Researcher: The target is Immunity protein 53 from Lentzea: MRDDLPETVPSAHRLEAWTTAGDLLGCWDGTEAAAVLELVATFPGEEGMRCFNPGYAIWAYSADGEFLFDLEFCYRCNWVGVREQGQRQRLVPFEPESVPAKELLARFLAFEPSTRD

The starting binder, a nanobody numbered sequentially along its chain, is: EVQLLESGGGEVQPGGSLRLSCAASGFTFRVAVMSWYRQAPGKQREWVSTIYHSGDTFYAESVKGRFTISRDNAKNTLYLQMSSLRAEDTAVYYCAKTYGLVFAEDEDNVQYWGQGTLVTVKP

In silico complex, binder last:
């Protein structure tokens, strides 16, 4: 995944975690933001399905608050939608059952209340 | 519940202008990726334009330079300003909440559709 991420990843200071329904789940800043993007950079994958219906998104901002890029994760279709400022979205395949992809999903879910815990 | 309500359609002469509106409710509008699609009689529905939460805009080649997509987040309203209209622009225009552009020609990219507003450009 690393070579498919935007060149602006090192400039990302603040990440907003969203559901694609429009819920702001939480944020990662500074070194946490870098760690999340490093996690995404390690995603393996070679092919996705012929669909795209992402459930989660990351919006990335610079320290000055400038929008840099967004990532949309379709765990059912095996795609990350990558969109840099001013560009169309492109799809990058990933393996949703891989260790780094499961870790990211766990971080999204950790913002949401448990129904049984 | 999600609602997308289009208005502003009608008849216009070639070279004329129209402004379409789409009133949105039932979701957080300012974060949504919003699009216009159109369907001419006897044809498949086709993508026209998309505006992202960031303000980035994109257009089908057939409408570049003639159509402008915009949004007013304070009013939860999506717009399409159409100018230099041609007979081939005659269609039902649909407001849509979408996931993005990668499969813009594939309607499975659309989460919610409006009911449509008819635009007729006289021959």
């Amino acid at each position: 995944m690393r070579d498919d991420l935007p060149e602006t990843v090192p400039s990302a200071h603040r990440l907003e975690a969203w559901t694609t329904a429009g819920d702001l789940l939480g944020c990662w800043d500074g070194t946490e933001a870098a760690a999340v993007l490093e996690l995404v950079a390690t995603f393996p994958g070679e092919e996705g399905m012929r669909c795209f219906n992402p459930g989660y998104a990351i919006w990335a901002y610079s320290a000055d608050g400038e929008f840099l890029f967004d990532l949309e994760f379709c765990y059912r279709c095996n795609w990350v939608g990558v969109r840099e400022q001013g560009q169309r979205q492109r799809l990058v395949p990933f393996e949703p059952e891989s260790v780094p992809a499961k870790e990211l999903l766990a971080r999204f879910l950790a913002f949401e209340p448990s129904t049984r815990d | 519940e999600v609602q997308l309500l289009e208005s502003g359609g009608g008849e216009v002469q070639p070279g004329g202008s129209l402004r379409l509106s789409c009133a949105a409710s039932g979701f957080t509008f300012r974060v949504a990726v919003m699009s216009w699609y159109r369907q001419a009689p006897g044809k498949q529905r086709e993508w026209v334009s998309t505006i992202y939460h960031s303000g980035d805009t994109f257009y089908a080649e057939s409408v570049k330079g003639r159509f402008t997509i915009s949004r007013d987040n304070a009013k939860n309203t999506l717009y399409l300003q159409m100018s230099s209209l041609r007979a081939e622009d005659t269609a039902v225009y649909y407001c849509a909440k979408t996931y993005g552009l990668v499969f813009a020609e594939d309607e499975d990219n659309v989460q919610y559709w409006g009911q449509g507003t008819l635009v007729t450009v006289k021959p």

Modeller: Every structure here, and every gain, loss or tie, is computed rather than measured.

Researcher: Binder S54 touches target F67 and hydrogen-bonds to R83, while binder Y99 lies against target N53 and P54, hydrogen-bonding to N53. Does S54T+Y99F weaken the interaction?

Modeller: No, the predicted interaction is essentially unaffected, so the starting design stays. T54 keeps serine's contacts. F99 loses the hydrogen bond but keeps its packing and adds target T20, suggesting that bond is dispensable.

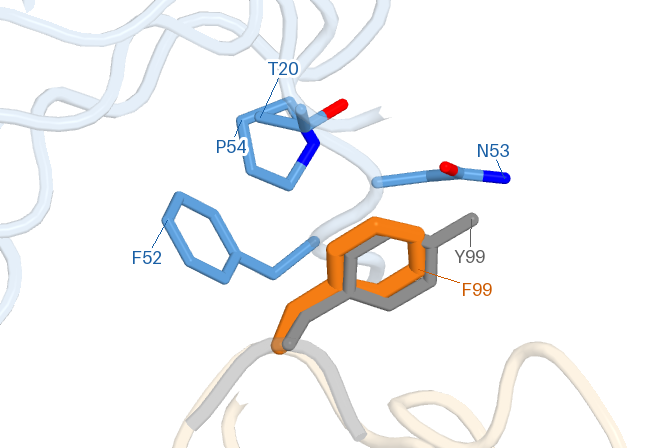
Y99F beside target T20, F52, N53 and P54, with the old side chain gray, the new one orange and target residues blue. Here and below, any dashes link polar atoms that lie close in one sampled model; the discussion ignores those that don't recur across predictions.

Researcher: Binder H53 rests against target W59 and F67 and hydrogen-bonds to D70. Is the H53E mutant predicted to bind more strongly?

Modeller: No, it is predicted to bind more weakly, and it cannot be placed reliably. Glutamate probably sets a negative charge against target D70.

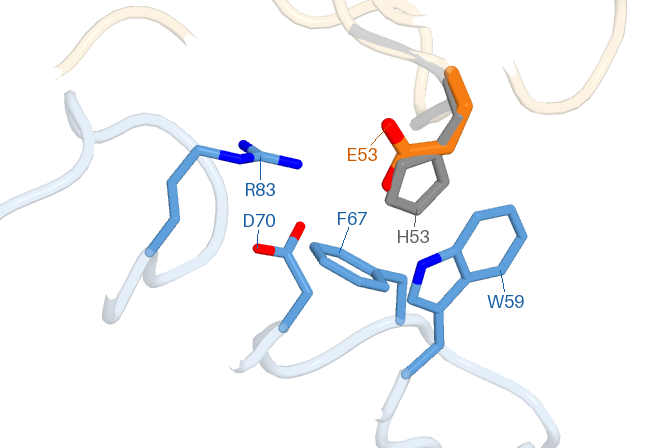
H53E laid onto the earlier pose, near target W59, F67, D70 and R83.

Researcher: Binder V31 nestles among target W18, G22 and W59. Binder D56 forms a salt bridge with target R83 and hydrogen-bonds to the G86 backbone. Does V31F+D56L strengthen or weaken the complex?

Modeller: It greatly weakens the predicted complex, leaving no dependable pose. Phenylalanine may crowd valine's niche, and leucine cannot make aspartate's polar bonds. Either could be responsible.

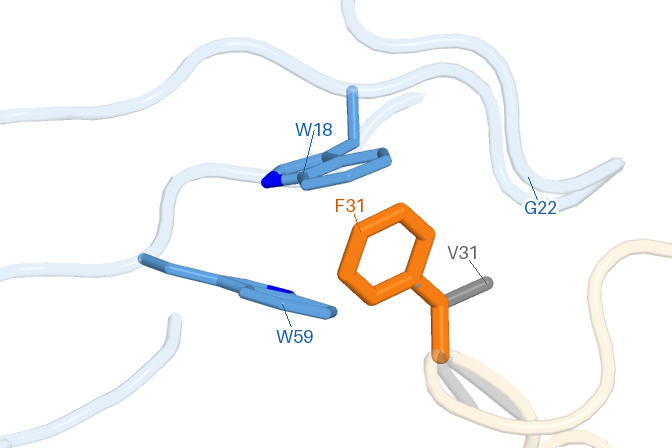
V31F laid onto the earlier pose, near target W18, G22 and W59.

Researcher: D56H changes only that partner of target R83 and G86. Is this mutant a weaker or stronger partner?

Modeller: Much weaker, the prediction suggests, and its placement is uncertain. Histidine lacks the negative charge, so losing the salt bridge is a likely cause.

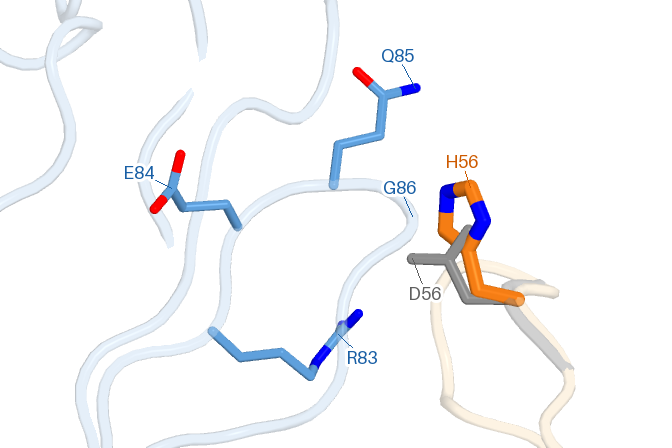
D56H laid onto the earlier pose, near target R83, Q85 and G86.

Researcher: H53L+G100V replaces the histidine facing target W59, F67 and D70, and a CDR3 glycine that grazes target Q89. Does the binder hold on any differently?

Modeller: Yes, it is predicted to lose much of its hold, with no clear pose. Leucine cannot hydrogen-bond to target D70, and valine may strain the loop, but their effects cannot be separated.

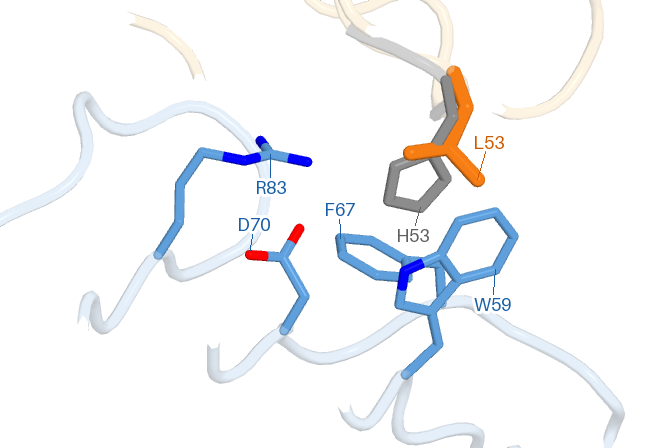
H53L laid onto the earlier pose, near target W59, F67, D70 and R83.

Researcher: Binder A32, in CDR1, has no consistent contact, and Y99 sits against target N53 and P54. Does A32F+Y99R make a better binder?

Modeller: Yes, in the prediction it does, and this becomes the best design so far. F32 lies against target A21 and G22, while R99 only brushes target T20 and N53. The binder shifts, moving its L101 from target R88 to W18, T20 and W59, and its V102 off target R90 and L91. The new hydrophobic packing may explain the gain, though neither change can be credited alone.

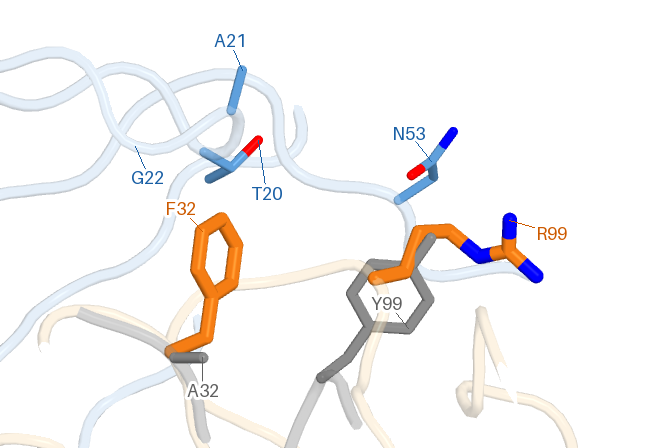
A32F+Y99R near target T20, A21, G22 and N53, with the old binder laid onto the new pose.

Researcher: In that design, binder S54 still touches target F67 and hydrogen-bonds to R83. Does S54D weaken the interaction?

Modeller: No, the modelled interaction is about the same, and serine stays. D54 keeps target F67 and forms a salt bridge with R83. Perhaps that adds little because binder D56 already pairs with this arginine.

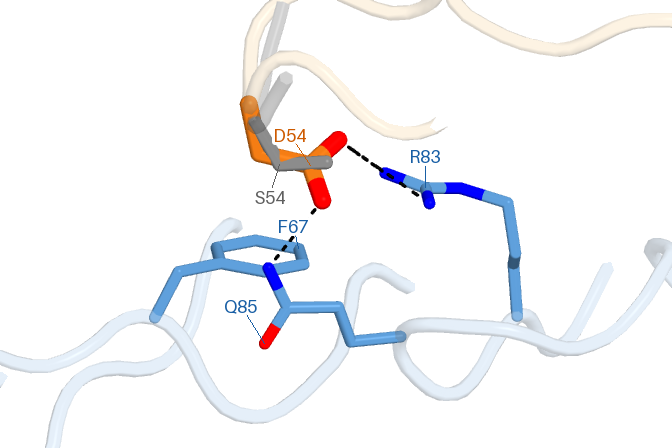
S54D beside target F67, R83 and Q85.

Researcher: Binder Y52 leans on target R83, and its CDR2 neighbour H53 meets target W59, F67 and D70. Is Y52A+H53T predicted to bind more strongly?

Modeller: No, it is expected to bind far more weakly. No trustworthy pose emerges, but removing both rings probably strips away much of this loop's packing.

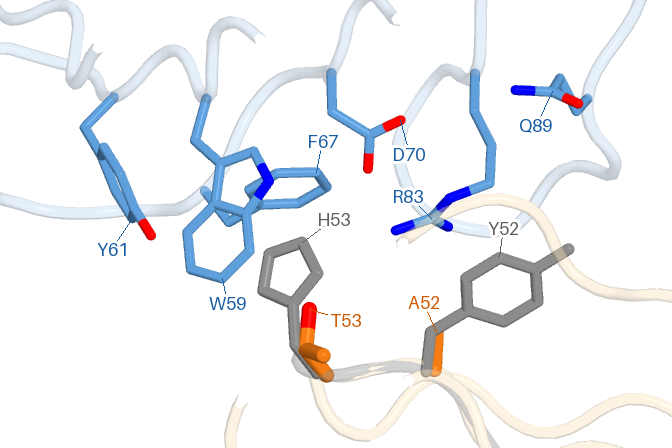
Y52A+H53T laid onto the earlier pose, near target W59, F67, D70 and R83.

Researcher: Binder V33 makes no lasting contact, and F103 now only skims target Q89. Does V33A+F103G strengthen or weaken the complex?

Modeller: It greatly strengthens the computed complex, and both changes carry forward. A33 still has no regular partner, and G103 just grazes target E72 and Q89. Elsewhere, binder S54 and D56 gain hydrogen bonds to target Q85. The changed residues' own contacts don't explain the gain; less bulk may let the loops settle better.

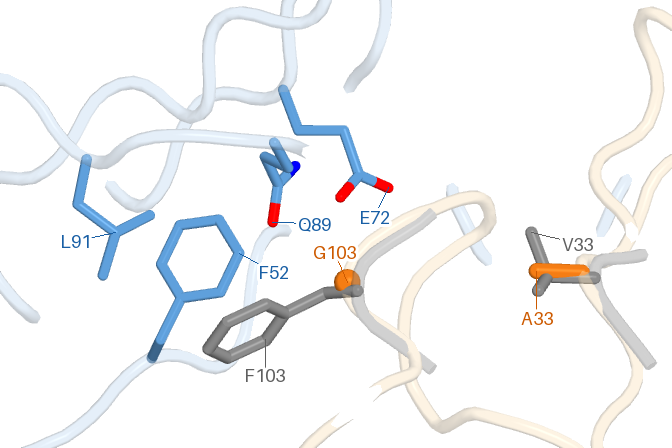
V33A+F103G with target F52, E72, Q89 and L91.

Researcher: V31E replaces the valine among target W18, G22 and W59. Is this mutant a weaker or stronger partner?

Modeller: Far weaker, by prediction, with no reliable placement. Burying a charge between two tryptophans is probably costly.

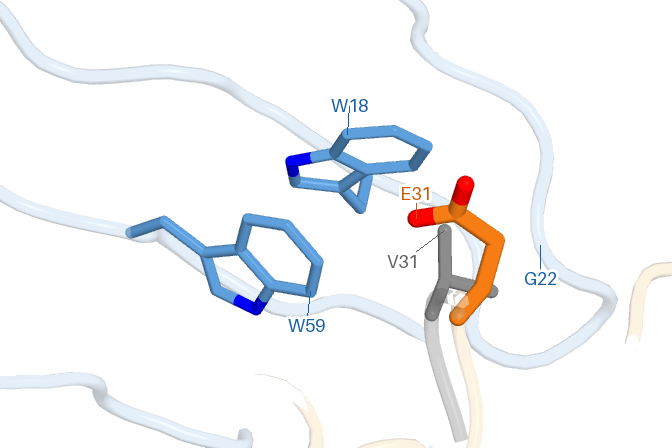
V31E beside target W18, G22 and W59.

Researcher: Binder F58 lies along the target loop of G86, Q87 and R88. If we swap in F58R, does the binder hold on any differently?

Modeller: Yes, it is expected to hold on better, making this the best design so far. R58 covers the same residues, and binder D56 gains packing against target G86. Binder W47 leaves target R88, and binder S54 loses its hydrogen bonds to the target. These contacts offer no clear reason for the gain.

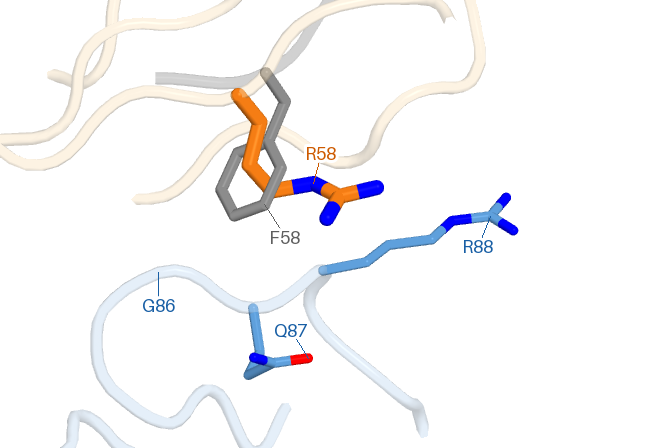
F58R beside target G86, Q87 and R88.

Researcher: Binder V31 meets target W18, G22 and W59, and binder F32 covers target A21 and G22. Does V31H+F32A make a better binder?

Modeller: No, a much worse one, as modelled. H31 touches target W18 and hydrogen-bonds to the G22 backbone but misses W59, and A32 has no stable contact. The pose shifts, taking binder H53 from target F67 and D70 to E16 and W18. The hydrophobic pair may therefore help position CDR2.

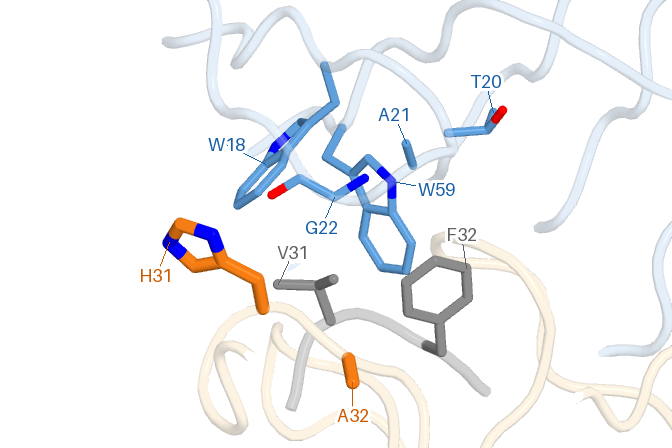
V31H+F32A beside target W18, A21, G22 and W59.

Researcher: H53T alone keeps binder Y52 but replaces the ring against target W59, F67 and D70. Does it weaken the interaction?

Modeller: Yes, the predicted interaction weakens sharply, and the pose is unresolved. Threonine can hydrogen-bond, but is probably too short to fill histidine's place and reach target D70.

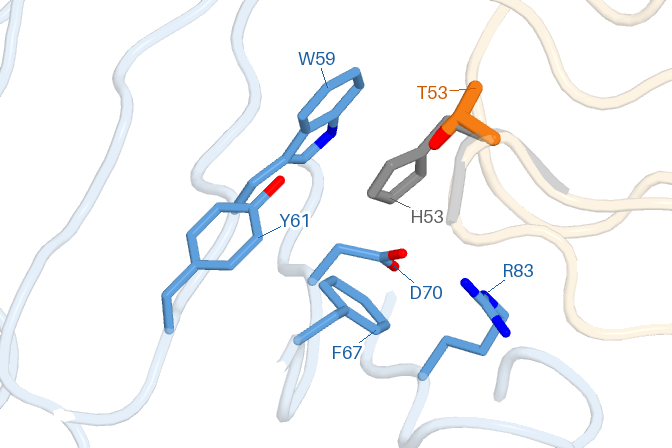
H53T laid onto the earlier pose, near target W59, F67 and D70.

Researcher: Binder D56 pairs with target R83 and contacts Q85 and G86. Binder V102 touches target E72 and Q89, with a backbone hydrogen bond to E72. Is D56Q+V102H predicted to bind more strongly?

Modeller: No, its predicted binding is far weaker. Q56 trades the salt bridge to target R83 for a hydrogen bond. H102 meets target W59, D70 and R83 and hydrogen-bonds to D70, while binder H53 loses its own bond there. Both the missing charge and competition for D70 may contribute.

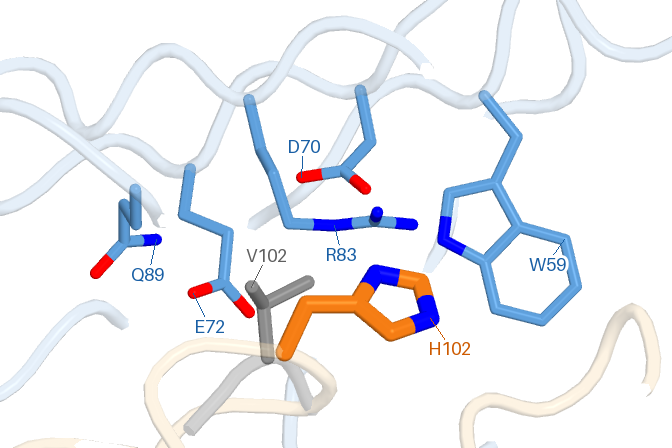
V102H beside target W59, D70, E72, R83 and Q89.

Researcher: Binder R58 runs along target G86, Q87 and R88. Does R58K strengthen or weaken the complex?

Modeller: It weakens the modelled complex greatly. K58 keeps target Q87 and R88 but loses G86, a small difference for so large a drop. Arginine's flat guanidinium group may matter more than charge alone, since phenylalanine, also flat, spans the same stretch.

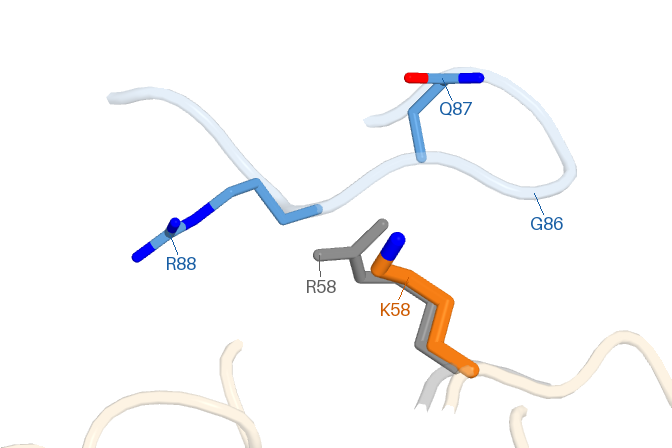
R58K beside target G86, Q87 and R88.

Researcher: H53V puts valine where histidine meets target W59, F67 and D70. Is this mutant a weaker or stronger partner?

Modeller: Much weaker, as computed, and without a settled pose. Like glutamate, leucine and threonine, valine probably cannot combine histidine's ring packing with a hydrogen bond to target D70.

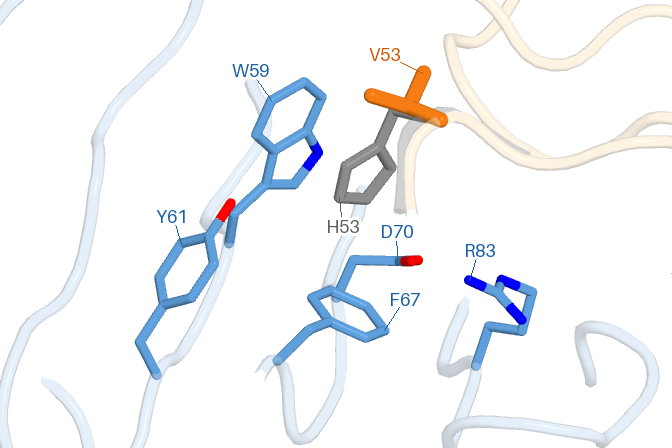
H53V beside target W59, Y61, F67, D70 and R83.

Researcher: Binder S54 now touches only target F67, and binder V102 sits against target E72 and Q89. With S54D+V102G, does the binder hold on any differently?

Modeller: Yes, its predicted hold loosens. D54 keeps target F67 and gains a salt bridge with R83, but lies close to the similarly charged D70. G102 retains the backbone hydrogen bond to target E72 but none of valine's packing. S54D alone is neutral in an earlier design, which points to the lost packing, though repulsion may also count here.

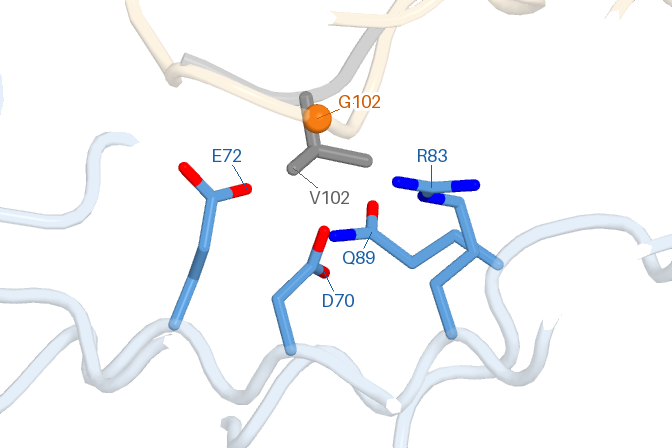
V102G beside target D70, E72, R83 and Q89.

Researcher: Binder F32 covers target A21 and G22, and binder Y52 rests on target R83. Does F32L+Y52F make a better binder?

Modeller: No, it is predicted to be a worse one. Binder F52 still rests on target R83, but L32 finds no regular partner. Losing the ring at 32 is the likelier cause, although tyrosine's hydroxyl could matter too.

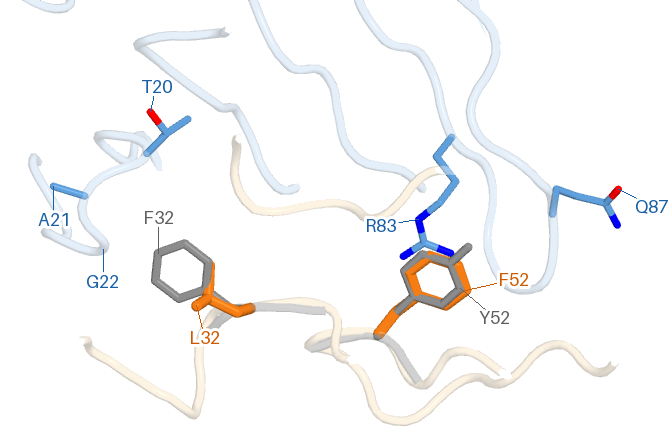
F32L+Y52F beside target T20, A21, G22, R83 and Q87.

Researcher: Which design is best overall?

Modeller: The one carrying A32F+V33A+F58R+Y99R+F103G, which is predicted to bind far better than the start, with a confidently modelled interface. Its sequence is: EVQLLESGGGEVQPGGSLRLSCAASGFTFRVFAMSWYRQAPGKQREWVSTIYHSGDTRYAESVKGRFTISRDNAKNTLYLQMSSLRAEDTAVYYCAKTRGLVGAEDEDNVQYWGQGTLVTVKP

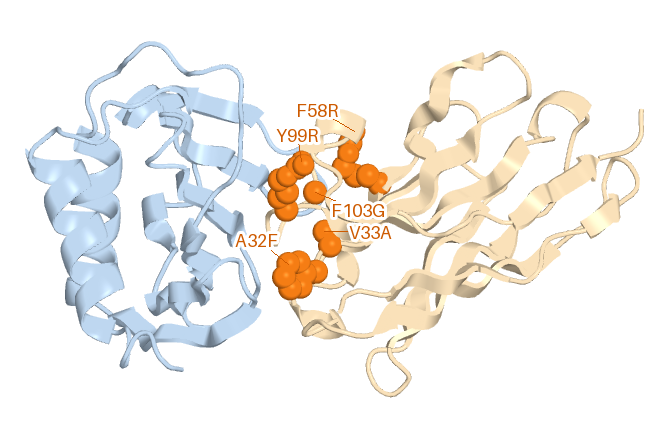
The whole final complex, with the target pale blue, the binder pale orange and side chains that differ from the start as orange spheres.

Researcher: What does this target want from a binder?

Modeller: In CDR2, the predictions favor histidine at 53, packed against target W59 and F67 and hydrogen-bonded to D70. They favor aspartate at 56 and a ring at 52, both meeting target R83, and arginine at 58 along target G86 to R88. Binder position 54 appears more tolerant.

In CDR1, they favor a compact hydrophobic residue at 31, between target W18 and W59, and an aromatic ring at 32 over target A21 and G22. In CDR3, binder L101 shares those tryptophans, the backbones of L101 and V102 hydrogen-bond to target E72, and binder E105 forms a salt bridge with target R88. Small residues at binder 33 and 103 are favored as a pair, while R99, against target N53, has support only alongside F32.

The predictions argue against replacing binder H53, removing the negative charge at 56, burying a charge at 31 or using lysine at 58. Paired changes also suggest avoiding bulk at 31, a smaller side chain at 32, and histidine or glycine at 102.